# Mutating a nanobody against a VRR-NUC domain

The target is a VRR-NUC domain-containing protein from Acidaminococcaceae. The site is largely helical, with a hydrophobic patch bordered by polar and acidic side chains.

Target sequence: MNKKDFLVTSGAMRSRKGNPETDIQNSVRDLLRADGWFVIRHQQGMGAHKGLSDLTALKDGETIYVEIKTPKGRLSEWQEIFKHDIEAHGGRYIVCRSVEDIYPVLTSISRLF

Starting nanobody: EVKLVESGGGLVQPGGSLRLSCAASGSVSTLIIMGWYRQTPGKQRDLVADIDFGGKTEYGDSVKGRFTISRDNTKNTVYLQMNSLKPEDTAVYYCYGRTVRGRDYWGQGTQVTVSS

Modelled complex:
């Protein structure tokens, strides 16, 4: 728990102008980028795959799919289907309800958390 | 690379308060942990407090309830609010940062002196 954990608002998490998911997403993206991941930010719209995660991140041949939720948020029916399909094909799907949920994939902190 | 610059140290009477600041500058590296250590002559640096990118904190036993750590991730800045200061809090306070890739960085230190 000690040096592995932290409790702070990021600039995005301290903002009252956006929603909590956007604040968490920005923080997760910043940490992934700082750890060397190439991060693709998906937007919803016509033609998008139903239930597509908020982020896709790539590093060293590994791809992860990251869905951002508020602490009480639930996956939609389409997001559950997408998650299942990713995992059934050997993909890695991560739900982040807080910034700390992305820590296990960061290079320096997997053992610390 | 990352450079840490402390400010806010000084002389204060017992029972007083000080606020330390430490700004990180440099490349786009994000510090997953920022914090404060302190050192008196002849002793090793001791953890005062640290705080991670998500805001989780850890405090040294002797400062719990008196000190509060916080950070502003948009400014890459960590703060230490020190209340109810005691003479035993007299030390050089060092800012500490760790990147997501595990590299540690230290500031040059700022003197805090608690004396009548």
């Amino acid at each position: 728990m000690n040096k592995k954990d932290f409790l702070v608002t990021s600039g995005a998490m301290r903002s009252r102008k956006g929603n909590p998911e956007t604040d968490i997403q920005n923080s997760v993206r910043d940490l992934l980028r700082a750890d060397g991941w190439f991060v693709i930010r998906h937007q919803q719209g016509m033609g998008a795959h139903k239930g597509l995660s908020d982020l896709t991140a790539l590093k060293d041949g590994e791809t992860i799919y990251v869905e951002i939720k508020t602490p009480k948020g639930r996956l939609s029916e389409w997001q559950e289907i997408f998650k299942h399909d990713i995992e059934a094909h050997g993909g890695r799907y991560i739900v982040c309800r807080s910034v700390e949920d992305i820590y296990p994939v960061l290079t320096s902190i997997s053992r610390l958390f | 690379e990352v450079k840490l610059v402390e400010s806010g140290g000084g002389l204060v009477q017992p029972g007083g308060s000080l606020r330390l600041s430490c700004a990180a500058s440099g490349s786009v590296s994000t510090l997953i942990i920022m914090g404060w250590y302190r050192q008196t002559p002849g002793k090793q640096r001791d953890l005062v407090a640290d705080i991670d990118f998500g805001g989780k904190t850890e405090y040294g036993d002797s400062v719990k309830g008196r000190f509060t750590i916080s950070r502003d991730n948009t400014k890459n800045t960590v703060y230490l609010q020190m209340n109810s200061l005691k003479p035993e809090d007299t030390a050089v306070y060092y800012c500490y940062g760790r990147t997501v890739r595990g590299r540690d960085y230290w500031g040059q230190g700022t003197q805090v002196t608690v004396s009548s």

Numbering is sequential along each chain, with no antibody scheme. Structures and effects alike were computed, not measured.

Initially, the nanobody's Ile32 lay against target Tyr103 and Ile109, its Phe53 against Ser27 and Leu31, and its Thr30 and Val100 against Ala34. Each trial mutated the reference, meaning the best nanobody so far.

## The loops around target Tyr103 and Ala34

Trial 1, D52L/R101Q, was expected to hurt. In CDR2, Asp52 had hydrogen-bonded to target Tyr103, despite sitting near the like-charged Glu100, while CDR3's Arg101 only grazed the target. Leucine cannot make that bond, which may have mattered, though the variant had no reliable pose to inspect.

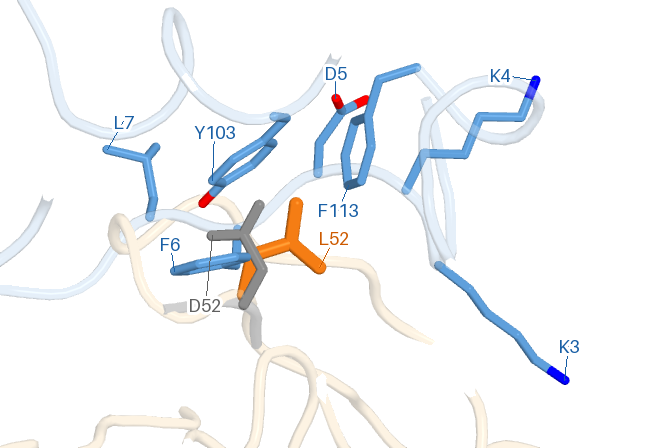
D52L overlaid on the reference pose near target Phe6 and Tyr103, with the old side chain gray, the new one orange and target residues blue. Throughout, dashed lines are the polar contacts of just the one model drawn; the text goes by what most predictions agree on, which may be fewer bonds.

Predicted affinity was also lower in trial 2, D52S/R98D. Serine can hydrogen-bond but is shorter than aspartate, and CDR3's position 98, which had brushed target Leu112, reversed its charge. No dependable pose showed which change mattered.

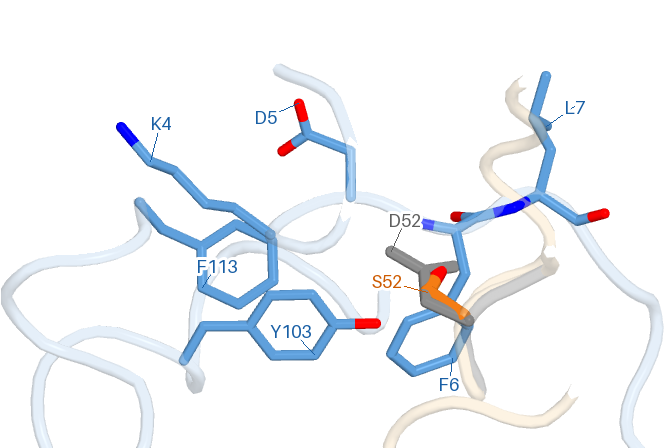
D52S overlaid on the reference pose near target Phe6 and Tyr103.

Trial 3, I32D/G54F, was predicted to bind more weakly, and its placement was uncertain. CDR1's Ile32 had covered target Tyr103 and Ile109, a greasy setting for a charge. Gly54's backbone had bonded to Tyr103, and a phenyl ring there may have crowded it.

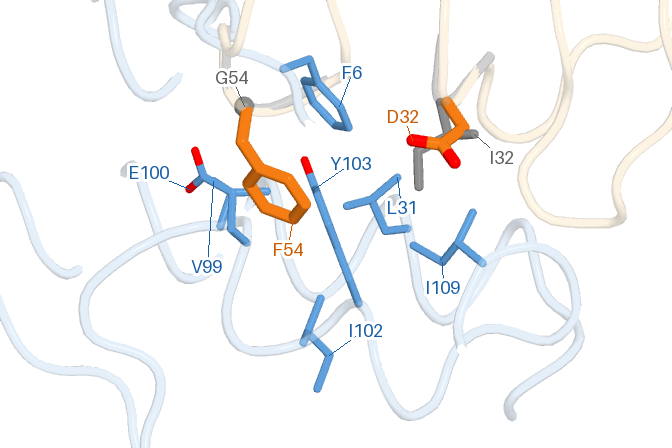
I32D/G54F overlaid on the reference pose near target Val99, Tyr103 and Ile109.

T30I/V100N, in trial 4, was computed to be unfavorable. Both nanobody residues had rested on target Ala34, and Val100 also met Asp35 and made backbone hydrogen bonds with Ser108. Extra bulk at 30 or polarity at 100 could have disturbed this edge, but the variant's pose was unclear.

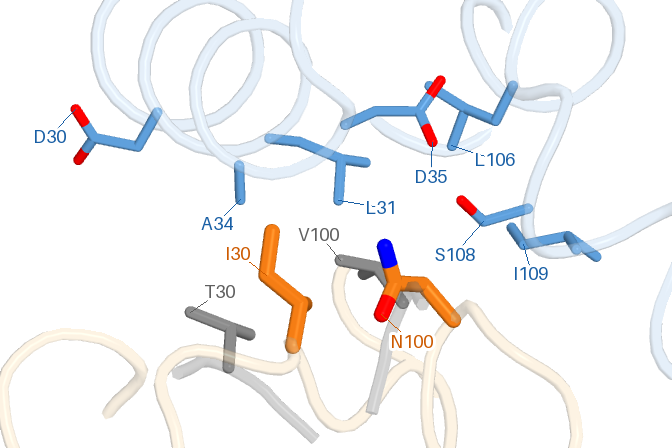
T30I/V100N near target Ala34, Asp35 and Ser108.

## Target Phe6, Leu7 and their surroundings

Trial 5 tested R98F, and predicted affinity was higher. Arg98 had only brushed target Leu112, whereas the phenylalanine lay against Lys3. The pose shifted, bringing nanobody Ile32 onto target Leu7 and Ile33 onto Phe6 and Leu7. Removing a positive charge near a lysine, and offering a ring to its hydrocarbon stem, plausibly allowed this fit. This variant became the reference.

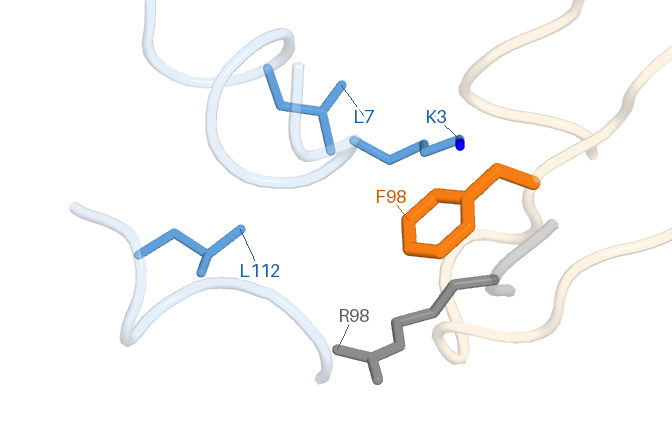
R98F with target Lys3, Leu7 and Leu112.

I32L/G55D, in trial 6, was expected to hurt badly and gave no trustworthy pose. Ile32 had nestled among target Leu7, Leu31 and Tyr103, while CDR2's Gly55 skimmed Arg14. Leucine is just as hydrophobic but branches differently, so shape may have mattered.

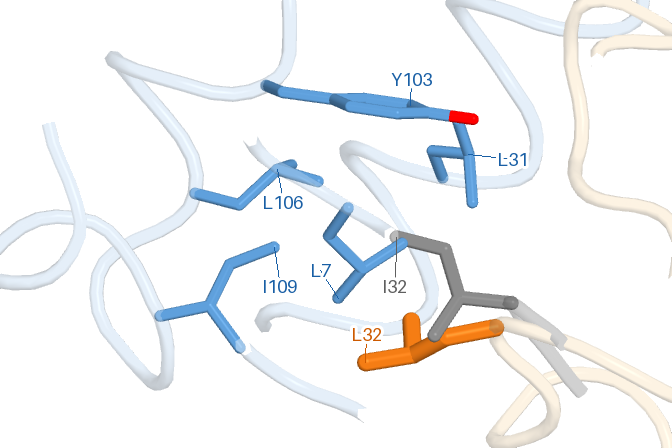
I32L overlaid on the reference pose among target Leu7, Leu31 and Tyr103.

In trial 7, I51G/D52L, predicted affinity was much lower. Nanobody Ile51 had little contact with target Phe6, but glycine could loosen the base of CDR2. Leucine again removed the side chain that bonded to target Tyr103 and now also leaned on Phe6. Without a credible pose, both explanations remained guesses.

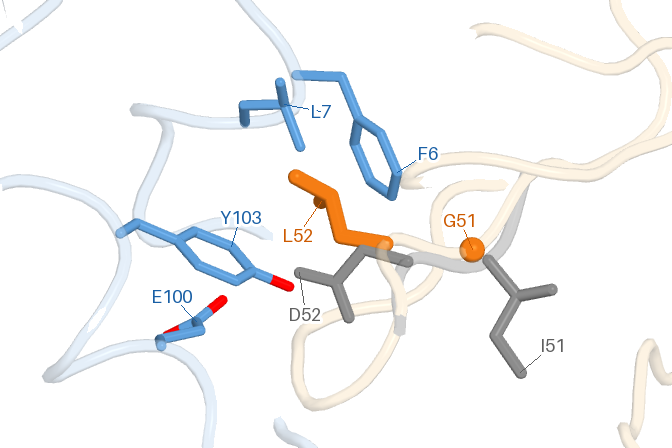
I51G/D52L overlaid on the reference pose near target Phe6, Glu100 and Tyr103.

Trial 8, D52S/F98Y, was predicted to bind far more weakly. Serine may have fallen short of target Tyr103, and tyrosine added a hydroxyl to the ring against target Lys3. The nanobody could not be placed reliably.

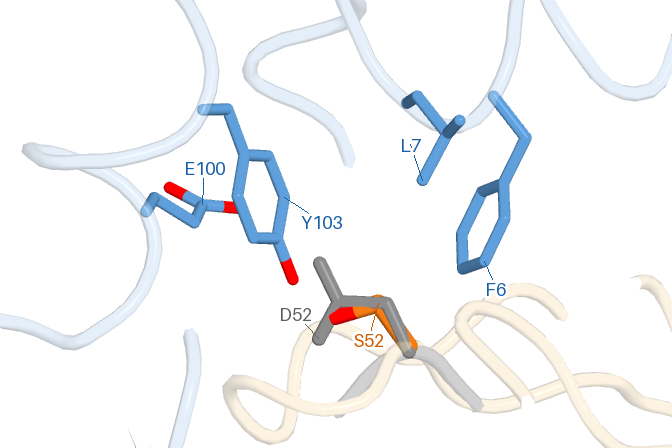
D52S overlaid on the reference pose near target Phe6, Glu100 and Tyr103.

F53L/K56R, in trial 9, was computed to be strongly unfavorable, with no settled pose. In CDR2, Phe53 had spanned target Ser27, Asp30 and Leu31, and Lys56 had hydrogen-bonded to the backbone of Phe6, Leu7 and Thr9. Leucine covers less surface, and arginine's broad tip may not fit where a compact amine did.

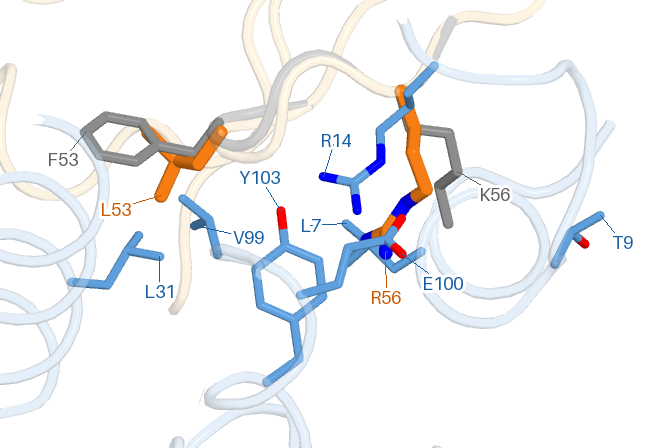
F53L/K56R overlaid on the reference pose near target Leu7, Thr9 and Leu31.

Trial 10, E58M/Y96W, was expected to hurt considerably. Nanobody Glu58 had lain along target Met1 and Phe6, and Tyr96 against Lys3. Methionine seems chemically suited to those neighbors, while tryptophan may have been too large, but the uncertain pose could not separate them.

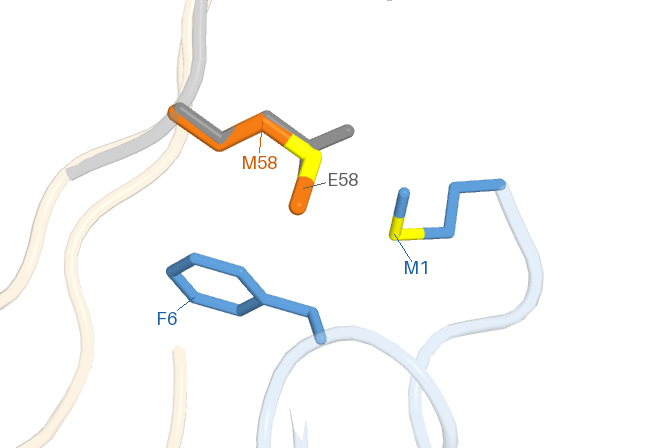
E58M overlaid on the reference pose beside target Met1 and Phe6.

Predicted affinity was far lower for trial 11, I51T/F53L, which also lacked a convincing pose. Threonine made position 51, at the fringe of target Phe6, more polar. Leucine again replaced the ring across target Ser27, Asp30 and Leu31, suggesting that the ring was useful, though it was never changed alone.

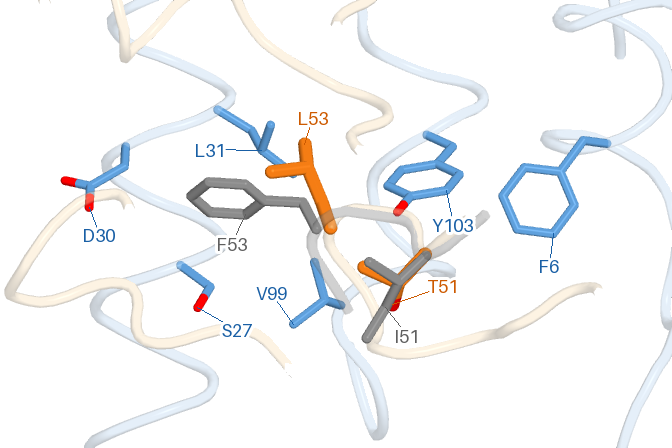
I51T/F53L overlaid on the reference pose near target Phe6, Ser27 and Leu31.

## CDR1, CDR3 and the hydrophobic patch

Trial 12, L31F/T99S, was predicted to bind more tightly. Neither nanobody position touched the target consistently, before or after, and Tyr96 lost its contact with target Lys3. The contacts did not explain the gain, which might reflect loop shape. Both mutations joined the reference.

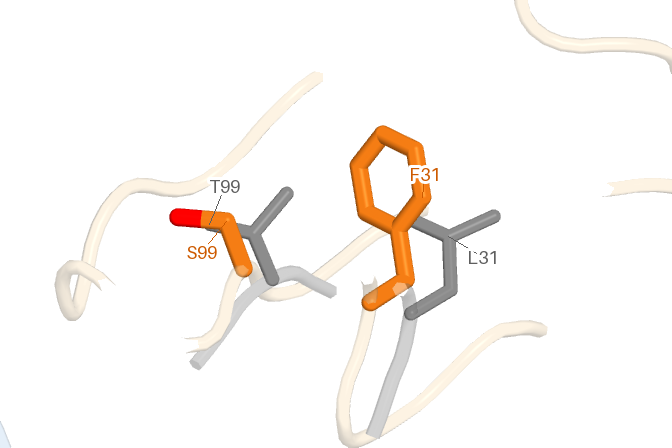
L31F/T99S, with no target residue near enough to draw.

Trial 13 repeated I32L/G55D on this reference and was computed to be highly unfavorable. Ile32 had touched target Leu7 and Tyr103. In a shifted pose, leucine kept Tyr103 but traded Leu7 for Leu31, Ile109 and Phe113, while the previously unengaged position 55 grazed Arg16. Nanobody Ile33, Asp50 and Asp52 all lost target Phe6, a likely source of the penalty.

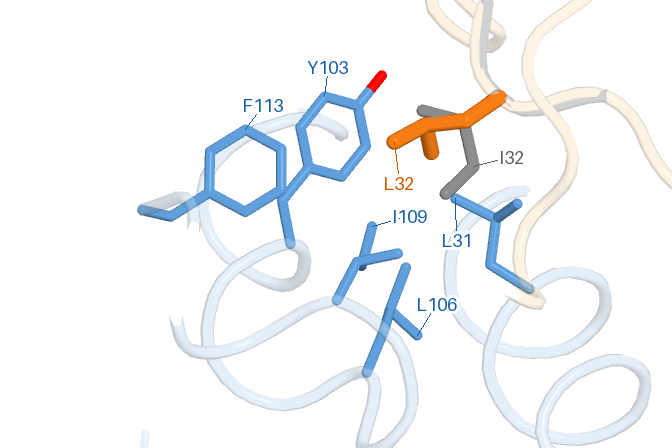
I32L near target Leu31, Tyr103, Ile109 and Phe113, with the old nanobody overlaid on the new pose.

## CDR2 and the target's N-terminal stretch

K56N, in trial 14, left predicted affinity about the same. Asparagine gave up lysine's bonds to the backbone of target Phe6, Leu7 and Thr9, but still touched Phe6, reached Ser10 and hydrogen-bonded to Glu100. Nanobody Gly54 gained a backbone bond to Tyr103, and Phe98 met Leu7. These exchanges apparently balanced out, and the reference kept Lys56.

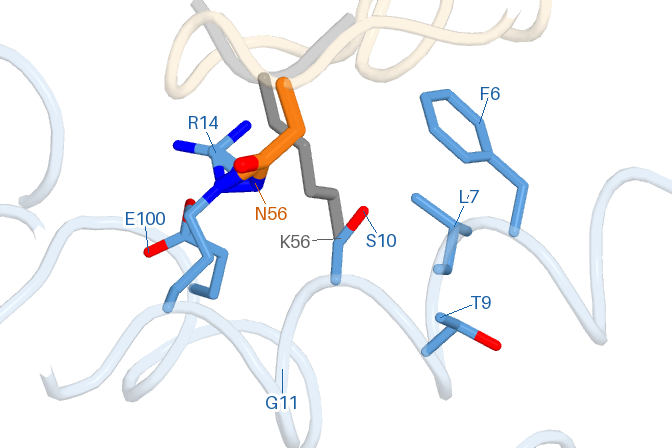
K56N among target Phe6, Thr9, Ser10 and Glu100.

Trial 15, I33V/G54A, was predicted to bind much more weakly. CDR1's Ile33 had reached target Lys3, Phe6 and Leu7, but the shorter valine kept only Leu7. Alanine pressed on target Val99, which glycine had merely skimmed, and nanobody Phe53 lost Asp30. Lost coverage, a nudged CDR2 or both could account for this.

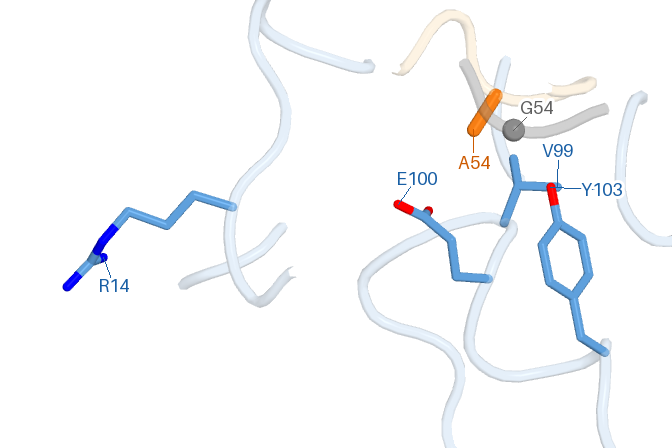
G54A near target Arg14, Val99 and Tyr103.

G55D/E58R, in trial 16, was expected to help. Gly55 had made no lasting contact, whereas Asp55 lay against target Ser15 and formed a backbone-to-backbone hydrogen bond with it. Arg58 kept glutamate's contacts with target Met1 and Phe6, and nanobody Phe53 gained a backbone bond to Tyr103. Neither mutation could be credited alone, but Asp55's acceptance here cast suspicion on I32L in the earlier pairings. Both were carried forward.

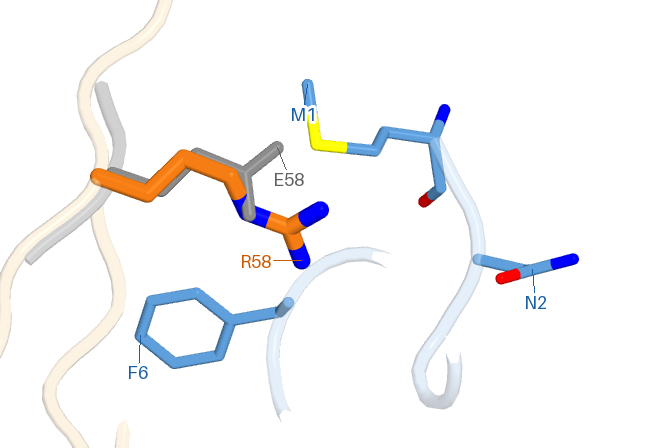
E58R beside target Met1, Asn2 and Phe6.

With K56N/F98L, in trial 17, predicted affinity was much lower and the pose unreliable. Lys56 had by now added a salt bridge with target Glu100 to its backbone bonds, and Phe98 covered Lys3, Ile109 and Leu112. K56N's earlier neutrality pointed toward the lost ring, although the lysine may have become more important in this reference.

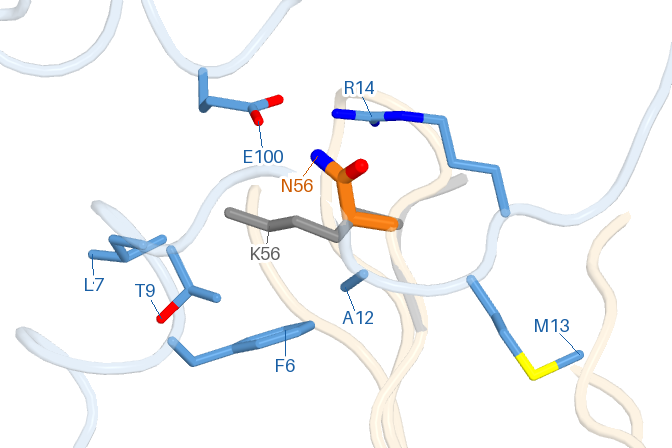
K56N overlaid on the reference pose near target Phe6, Thr9 and Glu100.

## The whole interface

The best design came from trial 16 and carried L31F/G55D/E58R/R98F/T99S. It was predicted to bind far more tightly than the start, with moderate confidence in the modelled interface.

Final nanobody: EVKLVESGGGLVQPGGSLRLSCAASGSVSTFIIMGWYRQTPGKQRDLVADIDFGDKTRYGDSVKGRFTISRDNTKNTVYLQMNSLKPEDTAVYYCYGFSVRGRDYWGQGTQVTVSS

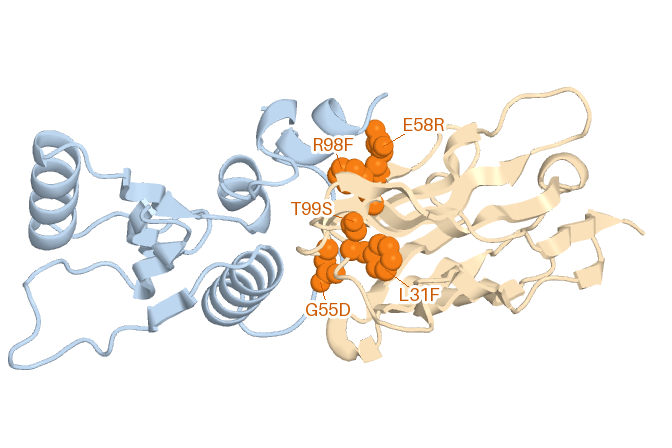
The final complex, with the target pale blue, the nanobody pale orange and the mutated side chains as orange spheres.

The predictions favor hydrophobic coverage of target Phe6, Leu7, Tyr103 and Ile109, with nanobody isoleucines at 32 and 33. Phenylalanine suits position 53, across target Ser27, Asp30 and Leu31, and position 98, against Lys3, Ile109 and Leu112. Only R98F produced a predicted gain on its own. Nanobody Thr30 and Val100 cover the edge at target Ala34.

Around that core, they favor polar partners on the nanobody: Asp52 for target Tyr103, Lys56 for Glu100 and the backbone around Leu7, and Asp104 for Lys3. Asp55 and Thr57 bond to the target backbone at Ser15 and Met13, while the long Arg58 lies along Met1 and Phe6.

They argue against charging or reshaping Ile32, shortening Ile33, replacing Asp52, enlarging Gly54, or swapping the ring at 53 or 98 for leucine. Each of these warnings rests on paired mutations, so the individual blame is uncertain.